# Mutating a minibinder against a plasmid pRiA4b Orf3-like domain

A histidine in a loop, surrounded by acidic side chains and a few nonpolar ones, marks the site studied here. It belongs to the target, a plasmid pRiA4b Orf3-like domain-containing protein from Planctomycetota. The binder is a helical miniprotein of 88 residues. All structures and binding outcomes below come from computation, and none has been measured.

Target sequence: MSQAVFVLKVGLSGCEDIWRRIAVRGSQTLDDLHEAIFDAFDRYDEHLYSFYFPKPGSRGRARKRDGKEYTSSVMAEEESAFGEDDAPGNAEDTRMDSLGLKPRRKFHYLFDFGDEWWHDITVEQIDAPAERGKYPRILQKQGESPPQYPDSDEMDD

Starting binder, the first baseline: MSEEEYRRYLRFLLTANQDMADAYALMLGGRISEAVRRIFEIAGRASASYGERIDRGELSEEEMRRIEIILRFALKEIRRRYERALRQ

The two are predicted to dock like this:
Amino acid sequence: MSQAVFVLKVGLSGCEDIWRRIAVRGSQTLDDLHEAIFDAFDRYDEHLYSFYFPKPGSRGRARKRDGKEYTSSVMAEEESAFGEDDAPGNAEDTRMDSLGLKPRRKFHYLFDFGDEWWHDITVEQIDAPAERGKYPRILQKQGESPPQYPDSDEMDD
Amino acid sequence: MSEEEYRRYLRFLLTANQDMADAYALMLGGRISEAVRRIFEIAGRASASYGERIDRGELSEEEMRRIEIILRFALKEIRRRYERALRQ
Repeated sequence: MSQAVFVLKVGLSGCEDIWRRIAVRGSQTLDDLHEAIFDAFDRYDEHLYSFYFPKPGSRGRARKRDGKEYTSSVMAEEESAFGEDDAPGNAEDTRMDSLGLKPRRKFHYLFDFGDEWWHDITVEQIDAPAERGKYPRILQKQGESPPQYPDSDEMDD
Repeated sequence: MSEEEYRRYLRFLLTANQDMADAYALMLGGRISEAVRRIFEIAGRASASYGERIDRGELSEEEMRRIEIILRFALKEIRRRYERALRQ
């Protein structure tokens, strides 16, 4: 039984001062991680999302989309229905402990296919001791979350 | 909602997606991001694969539910880009 806790640093791309450190259990899924990131950045309006895992040996210059993709279940199911071998994985079915994650591994999270909020994720620990309480959980926050819809927030206020 | 009402709703979503994709392509002169292009391709495939089948009642409940979600989110994902382009 995986009791392992993964500790991930999730940064908003291009903003070194805005990040969250999140703990998630190995038995939880990429969809659970998505929900934790959604909450950690104070988002309120749901969108499609994807995780991208660059190929081993890729340098930081690789395109973020170059590598294995796991996406929202409806997207994964629709693309699988057409029988393509390169269909993305289903984030709801993918456990954190199935990804072969190691410390310092980097991957990316795209939230909102229209506005494209990119996040850069670094694995900090894979075997942190479990503590009592709910997982996923936010361990640390740095910087204020930007508004999900900046122009809309200005209008509403 | 009745099954007939639900099928009409799906037809509405298909039409709205096609209209939005056409308008967006005209406004951007064909230059679109990869994420938006992916949404158009999925919506276009859904329209091509499911339009007549919706009318003939040939879809399972699971297929209709999946299509509804995809079409709703496809409109949602491009709406702000389209609305921003209109304000120019």

1. E77D, in the binder's third helix, gives a predicted gain and becomes the baseline. The glutamate hydrogen-bonds to the target's H47 and the backbone of L48 and F113. Aspartate keeps the H47 bond, trades the other two for one to the backbone of G114, and still lies near the like charge of D112. Elsewhere, binder Y50 gains a hydrogen bond to target E78. The shorter acid may fit more easily between these loops.

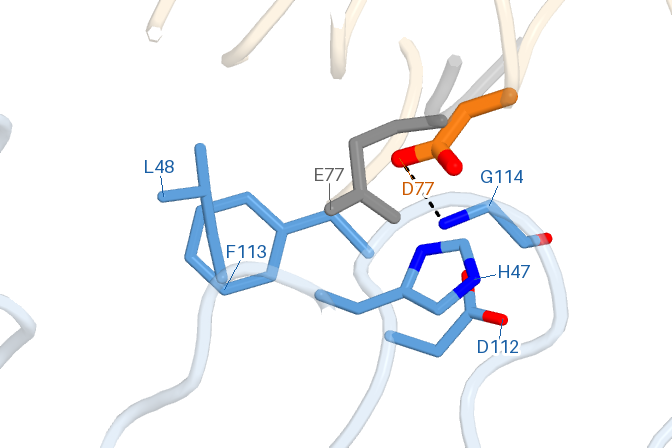
Binder mutation E77D beside target H47, L48, D112, F113 and G114, with the old side chain gray, the new one orange and the target's residues blue. Throughout, dashed lines are the polar contacts of just the one model drawn; the text goes by what most predictions agree on, which may be fewer bonds.

2. With I70M and E83Q, both in the third helix, predicted affinity is lower. Methionine keeps the isoleucine's contacts with target V74 and E78 but loses M75, while the glutamine newly touches target M155. Salt bridges from binder E34 and R45 also disappear. Neither mutation can be blamed separately, and neither is kept.

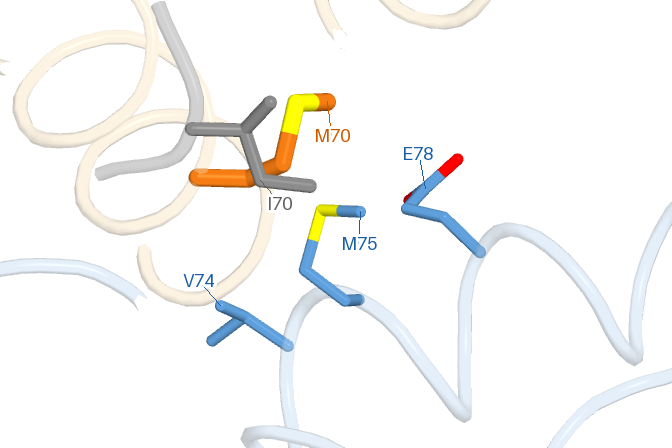
I70M with target V74, M75 and E78.

3. The variant carrying Y50I and R87K ranks lower. Isoleucine, in the second helix, has no hydroxyl to continue the tyrosine's hydrogen bond to target E78. Near the binder's C-terminus, lysine only grazes target D151, whose backbone the arginine bonded, and binder R80 and R84 lose their salt bridges to that aspartate. These polar losses plausibly account for the decline.

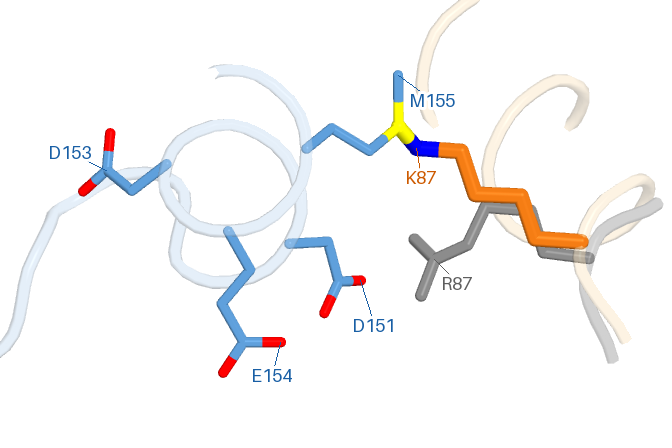
R87K with target D151, D153, E154 and M155.

4. Q18P together with D77E makes the modelled interaction much weaker. Binder position 18 has no lasting target contact with either residue, although proline could disturb the first helix. The restored glutamate lacks the bond to target H47 and lies near both D112 and D115. This agrees with the earlier preference for aspartate, but the proline may share the cost.

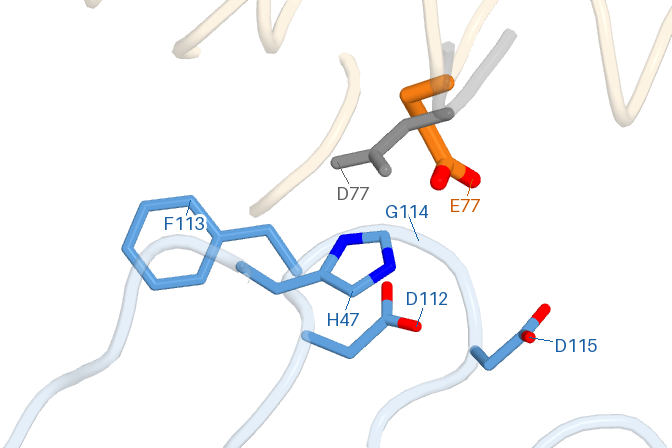
D77E with target H47, D112, F113, G114 and D115.

5. A35P with D77H is inferior by the score. Proline, in the second helix, keeps the alanine's contacts with target F113 and E116 and adds R65, though it may strain the helix. Histidine touches only target G114, giving up the aspartate's hydrogen bonds. Either mutation could be responsible, and the baseline stands.

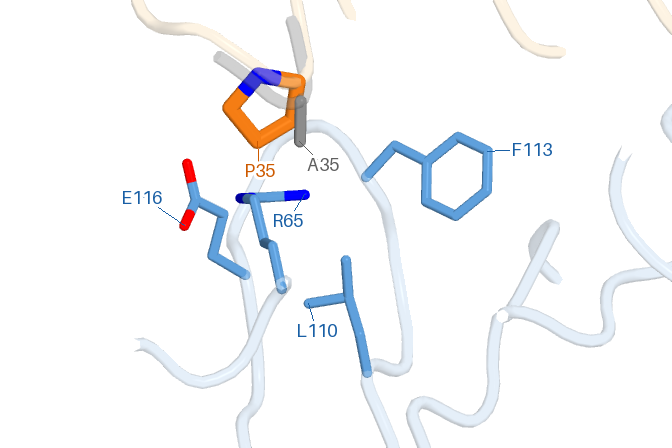
A35P with target R65, L110, F113 and E116.

6. R81G, in the third helix, brings a large predicted gain and is carried forward. The arginine lies against target G114 and bonds to its backbone, whereas glycine hardly reaches it. New contacts form elsewhere: binder I39 with target L48, I42 with E78, and D77 with H47. Removing a bulky side chain may let the helices settle more closely, outweighing both the lost bond and glycine's usual cost to a helix.

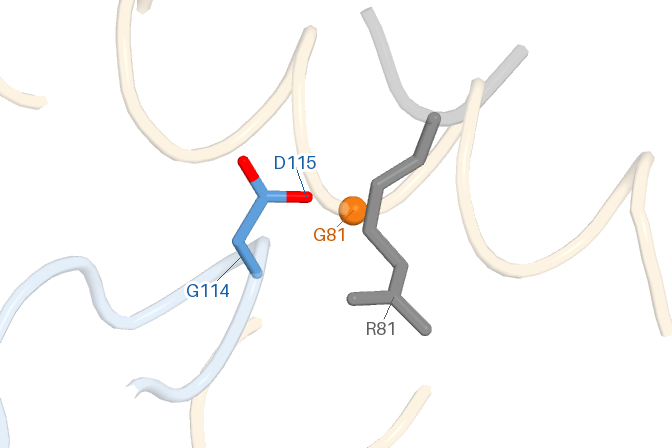
R81G with target G114 and D115.

7. Combining R66E and D77M, both in the third helix, ranks far lower. The binder can no longer be placed reliably, so its new contacts are unknown. In the baseline, R66 forms salt bridges with target E77 and E78, which a glutamate would be expected to repel. Binder D77 now bonds to target H47 and the backbone of L48 and F113, a role poorly suited to methionine. Both are plausible causes.

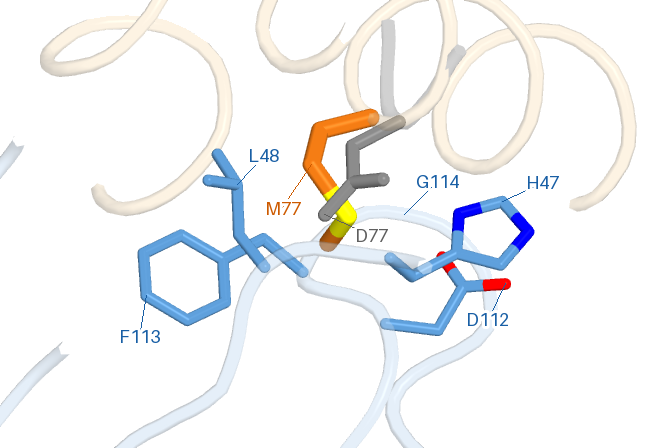
D77M, laid onto the earlier design's pose, with target H47, L48, D112, F113 and G114.

8. A46N, in the second helix, produces a predicted loss. The alanine has no steady partner, while asparagine hydrogen-bonds to target E78. A few other contacts appear, and binder D77 loses its packing against target D112. These shifts do not clearly explain the result, though asparagine generally favors helices less than alanine does.

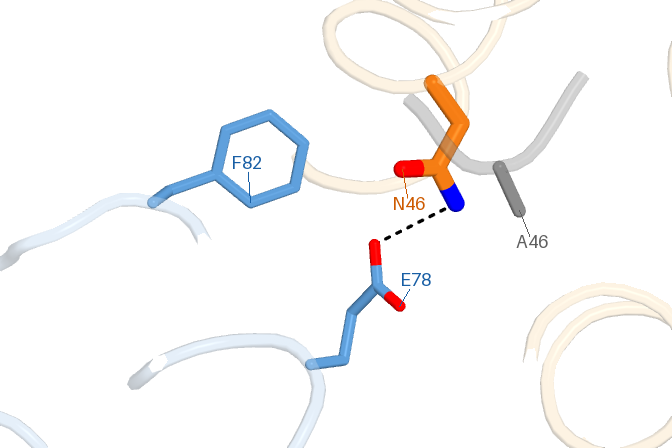
A46N with target E78 and F82.

9. Predicted affinity is far lower with F73D. The phenylalanine, in the third helix, rests against target E46, H47 and L48, but aspartate reaches only L48. Binder I39 and I42 lose packing as well. The likely cause is the exchange of a large nonpolar surface for a small negative group beside an already acidic loop.

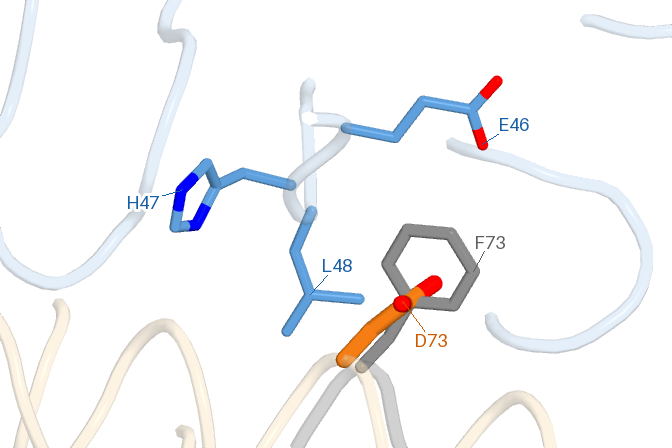
F73D with target E46, H47 and L48.

10. R66Y and R80Q together cause a large predicted loss. At binder position 66, salt bridges to target E77 and E78 give way to a hydrogen bond with E78. Further along the third helix, glutamine still touches target D112, D115 and Y149, but a hydrogen bond replaces the salt bridge to D115. Positive charge seems valuable against this acidic surface, although the two arginines' contributions cannot be separated.

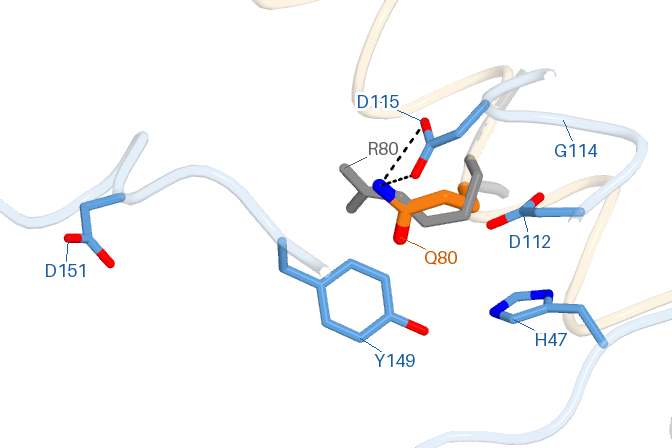
R80Q with target H47, D112, G114, D115, Y149 and D151.

11. The modelled interaction gets much weaker with R45Y and D77I, and no dependable arrangement of the complex emerges. In the baseline, R45 of the second helix lies against target F82 and pairs with E84. Tyrosine cannot form that salt bridge, and isoleucine cannot make the side-chain hydrogen bonds of binder D77. Either loss might unsettle the interface.

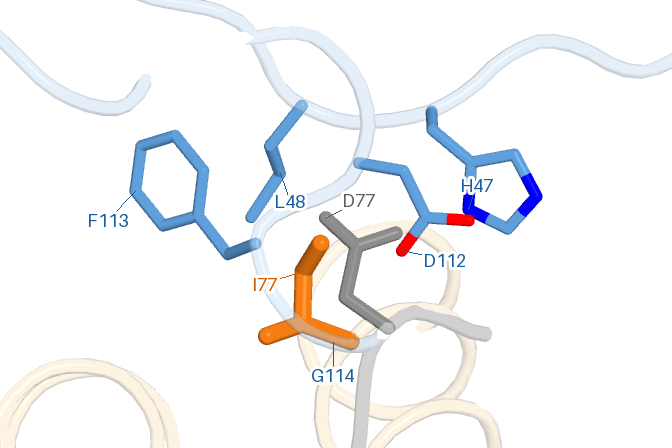
D77I, laid onto the earlier design's pose, with target H47, L48, D112, F113 and G114.

12. The variant with I39L and I70L is superior by the score and becomes the baseline. In the second helix, L39 keeps target L48 and F113 and also reaches M75. In the third, L70 meets target V74 and E78 just as isoleucine did. Fuller nonpolar packing and leucine's greater helix preference may both help, but the credit belongs to the pair.

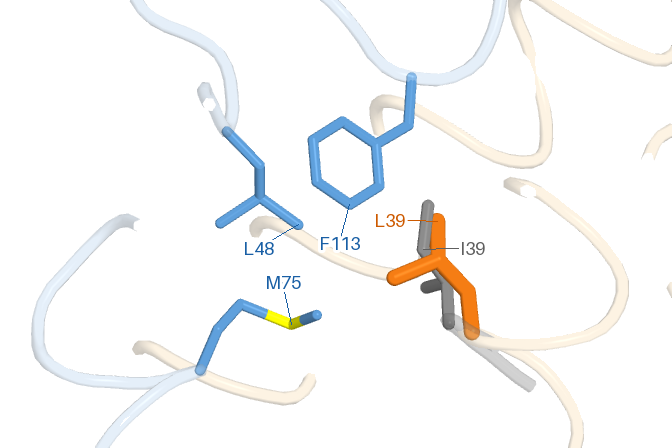
I39L with target L48, M75 and F113.

13. A46N, made on this newer baseline, again ranks lower. Where alanine has no stable contact, asparagine now only brushes target E78, and binder I42 loses contact with target E79. The predicted loss occurs with or without a hydrogen bond to E78, which suggests that the cost lies elsewhere, perhaps in the helix itself.

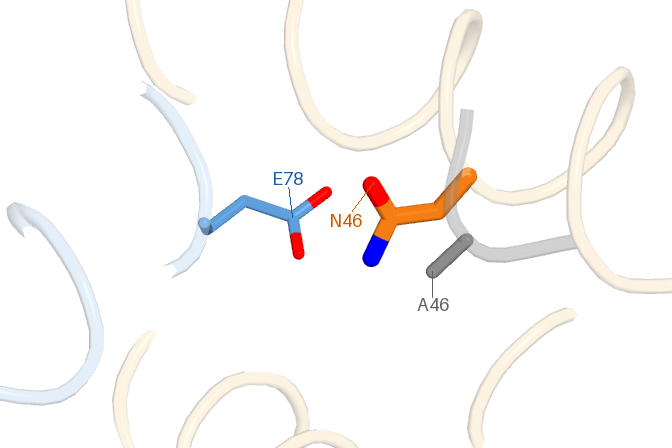
A46N with target E78.

14. F73L leaves predicted affinity essentially unchanged and is not adopted. Leucine covers the same target residues as phenylalanine, E46, H47 and L48, with small rearrangements elsewhere. Taken with F73D, this suggests that the position needs nonpolar bulk but not necessarily an aromatic ring.

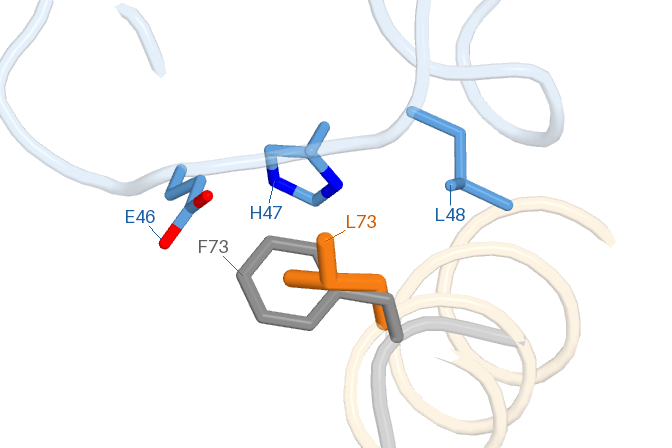
F73L with target E46, H47 and L48.

15. A35L ranks about level with the baseline, which is retained. Alanine touches target F113, and leucine extends to R65, L110 and E116 as well. There is evidently room for a larger side chain here, yet the added contacts bring no predicted benefit.

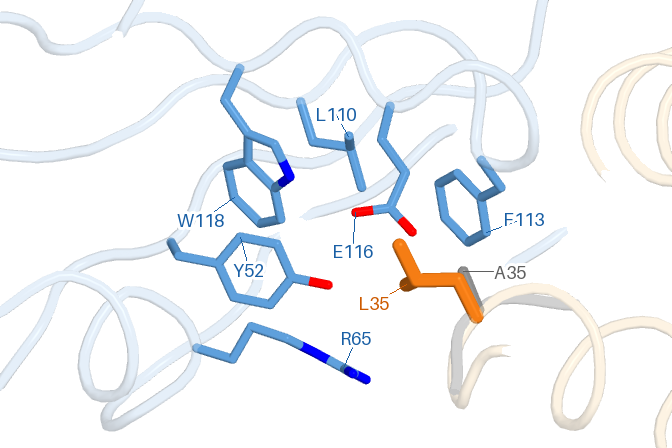
A35L with target Y52, R65, L110, F113, E116 and W118.

The best design overall is the twelfth variant, carrying I39L, I70L, E77D and R81G. It ranks far higher than the starting binder, and its interface is modelled with confidence.

Final binder: MSEEEYRRYLRFLLTANQDMADAYALMLGGRISEAVRRLFEIAGRASASYGERIDRGELSEEEMRRIEILLRFALKDIRRGYERALRQ

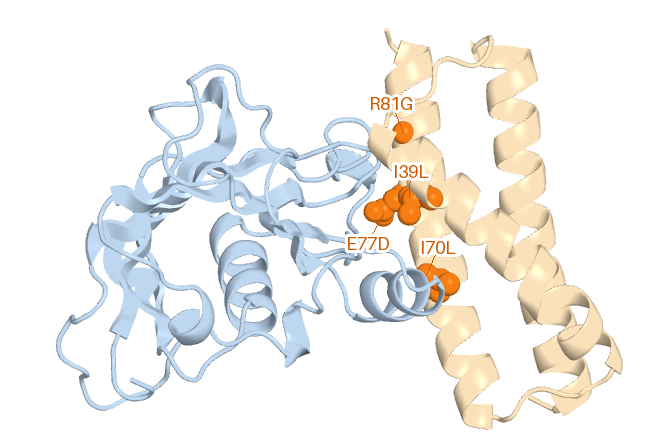
The whole final complex, with the target pale blue, the binder pale orange and the side chains that differ from the start shown as orange spheres.

Against this target, the predictions favor a nonpolar center bordered by positive charge. Binder position 73 needs a bulky nonpolar residue, phenylalanine or leucine, against the loop bearing target H47. Leucines at 39 and 70, favored as a pair, cover target L48, M75, F113 and V74. Aspartate is the preferred residue among those tried at binder position 77, where it bonds to H47 and the neighboring backbone, and glycine is strongly preferred to arginine at 81, beside target G114.

Around this center, binder R38, R66, K76, R80, R84 and R87 pair with target acids. The predictions favor keeping such charges, although R38, K76 and R84 are untested and the others change only alongside a second mutation. They disfavor aspartate at 73, asparagine at 46, and the combinations that put proline in a helix or replace D77. Added contacts alone, as at positions 35 and 46, do not ensure a predicted gain.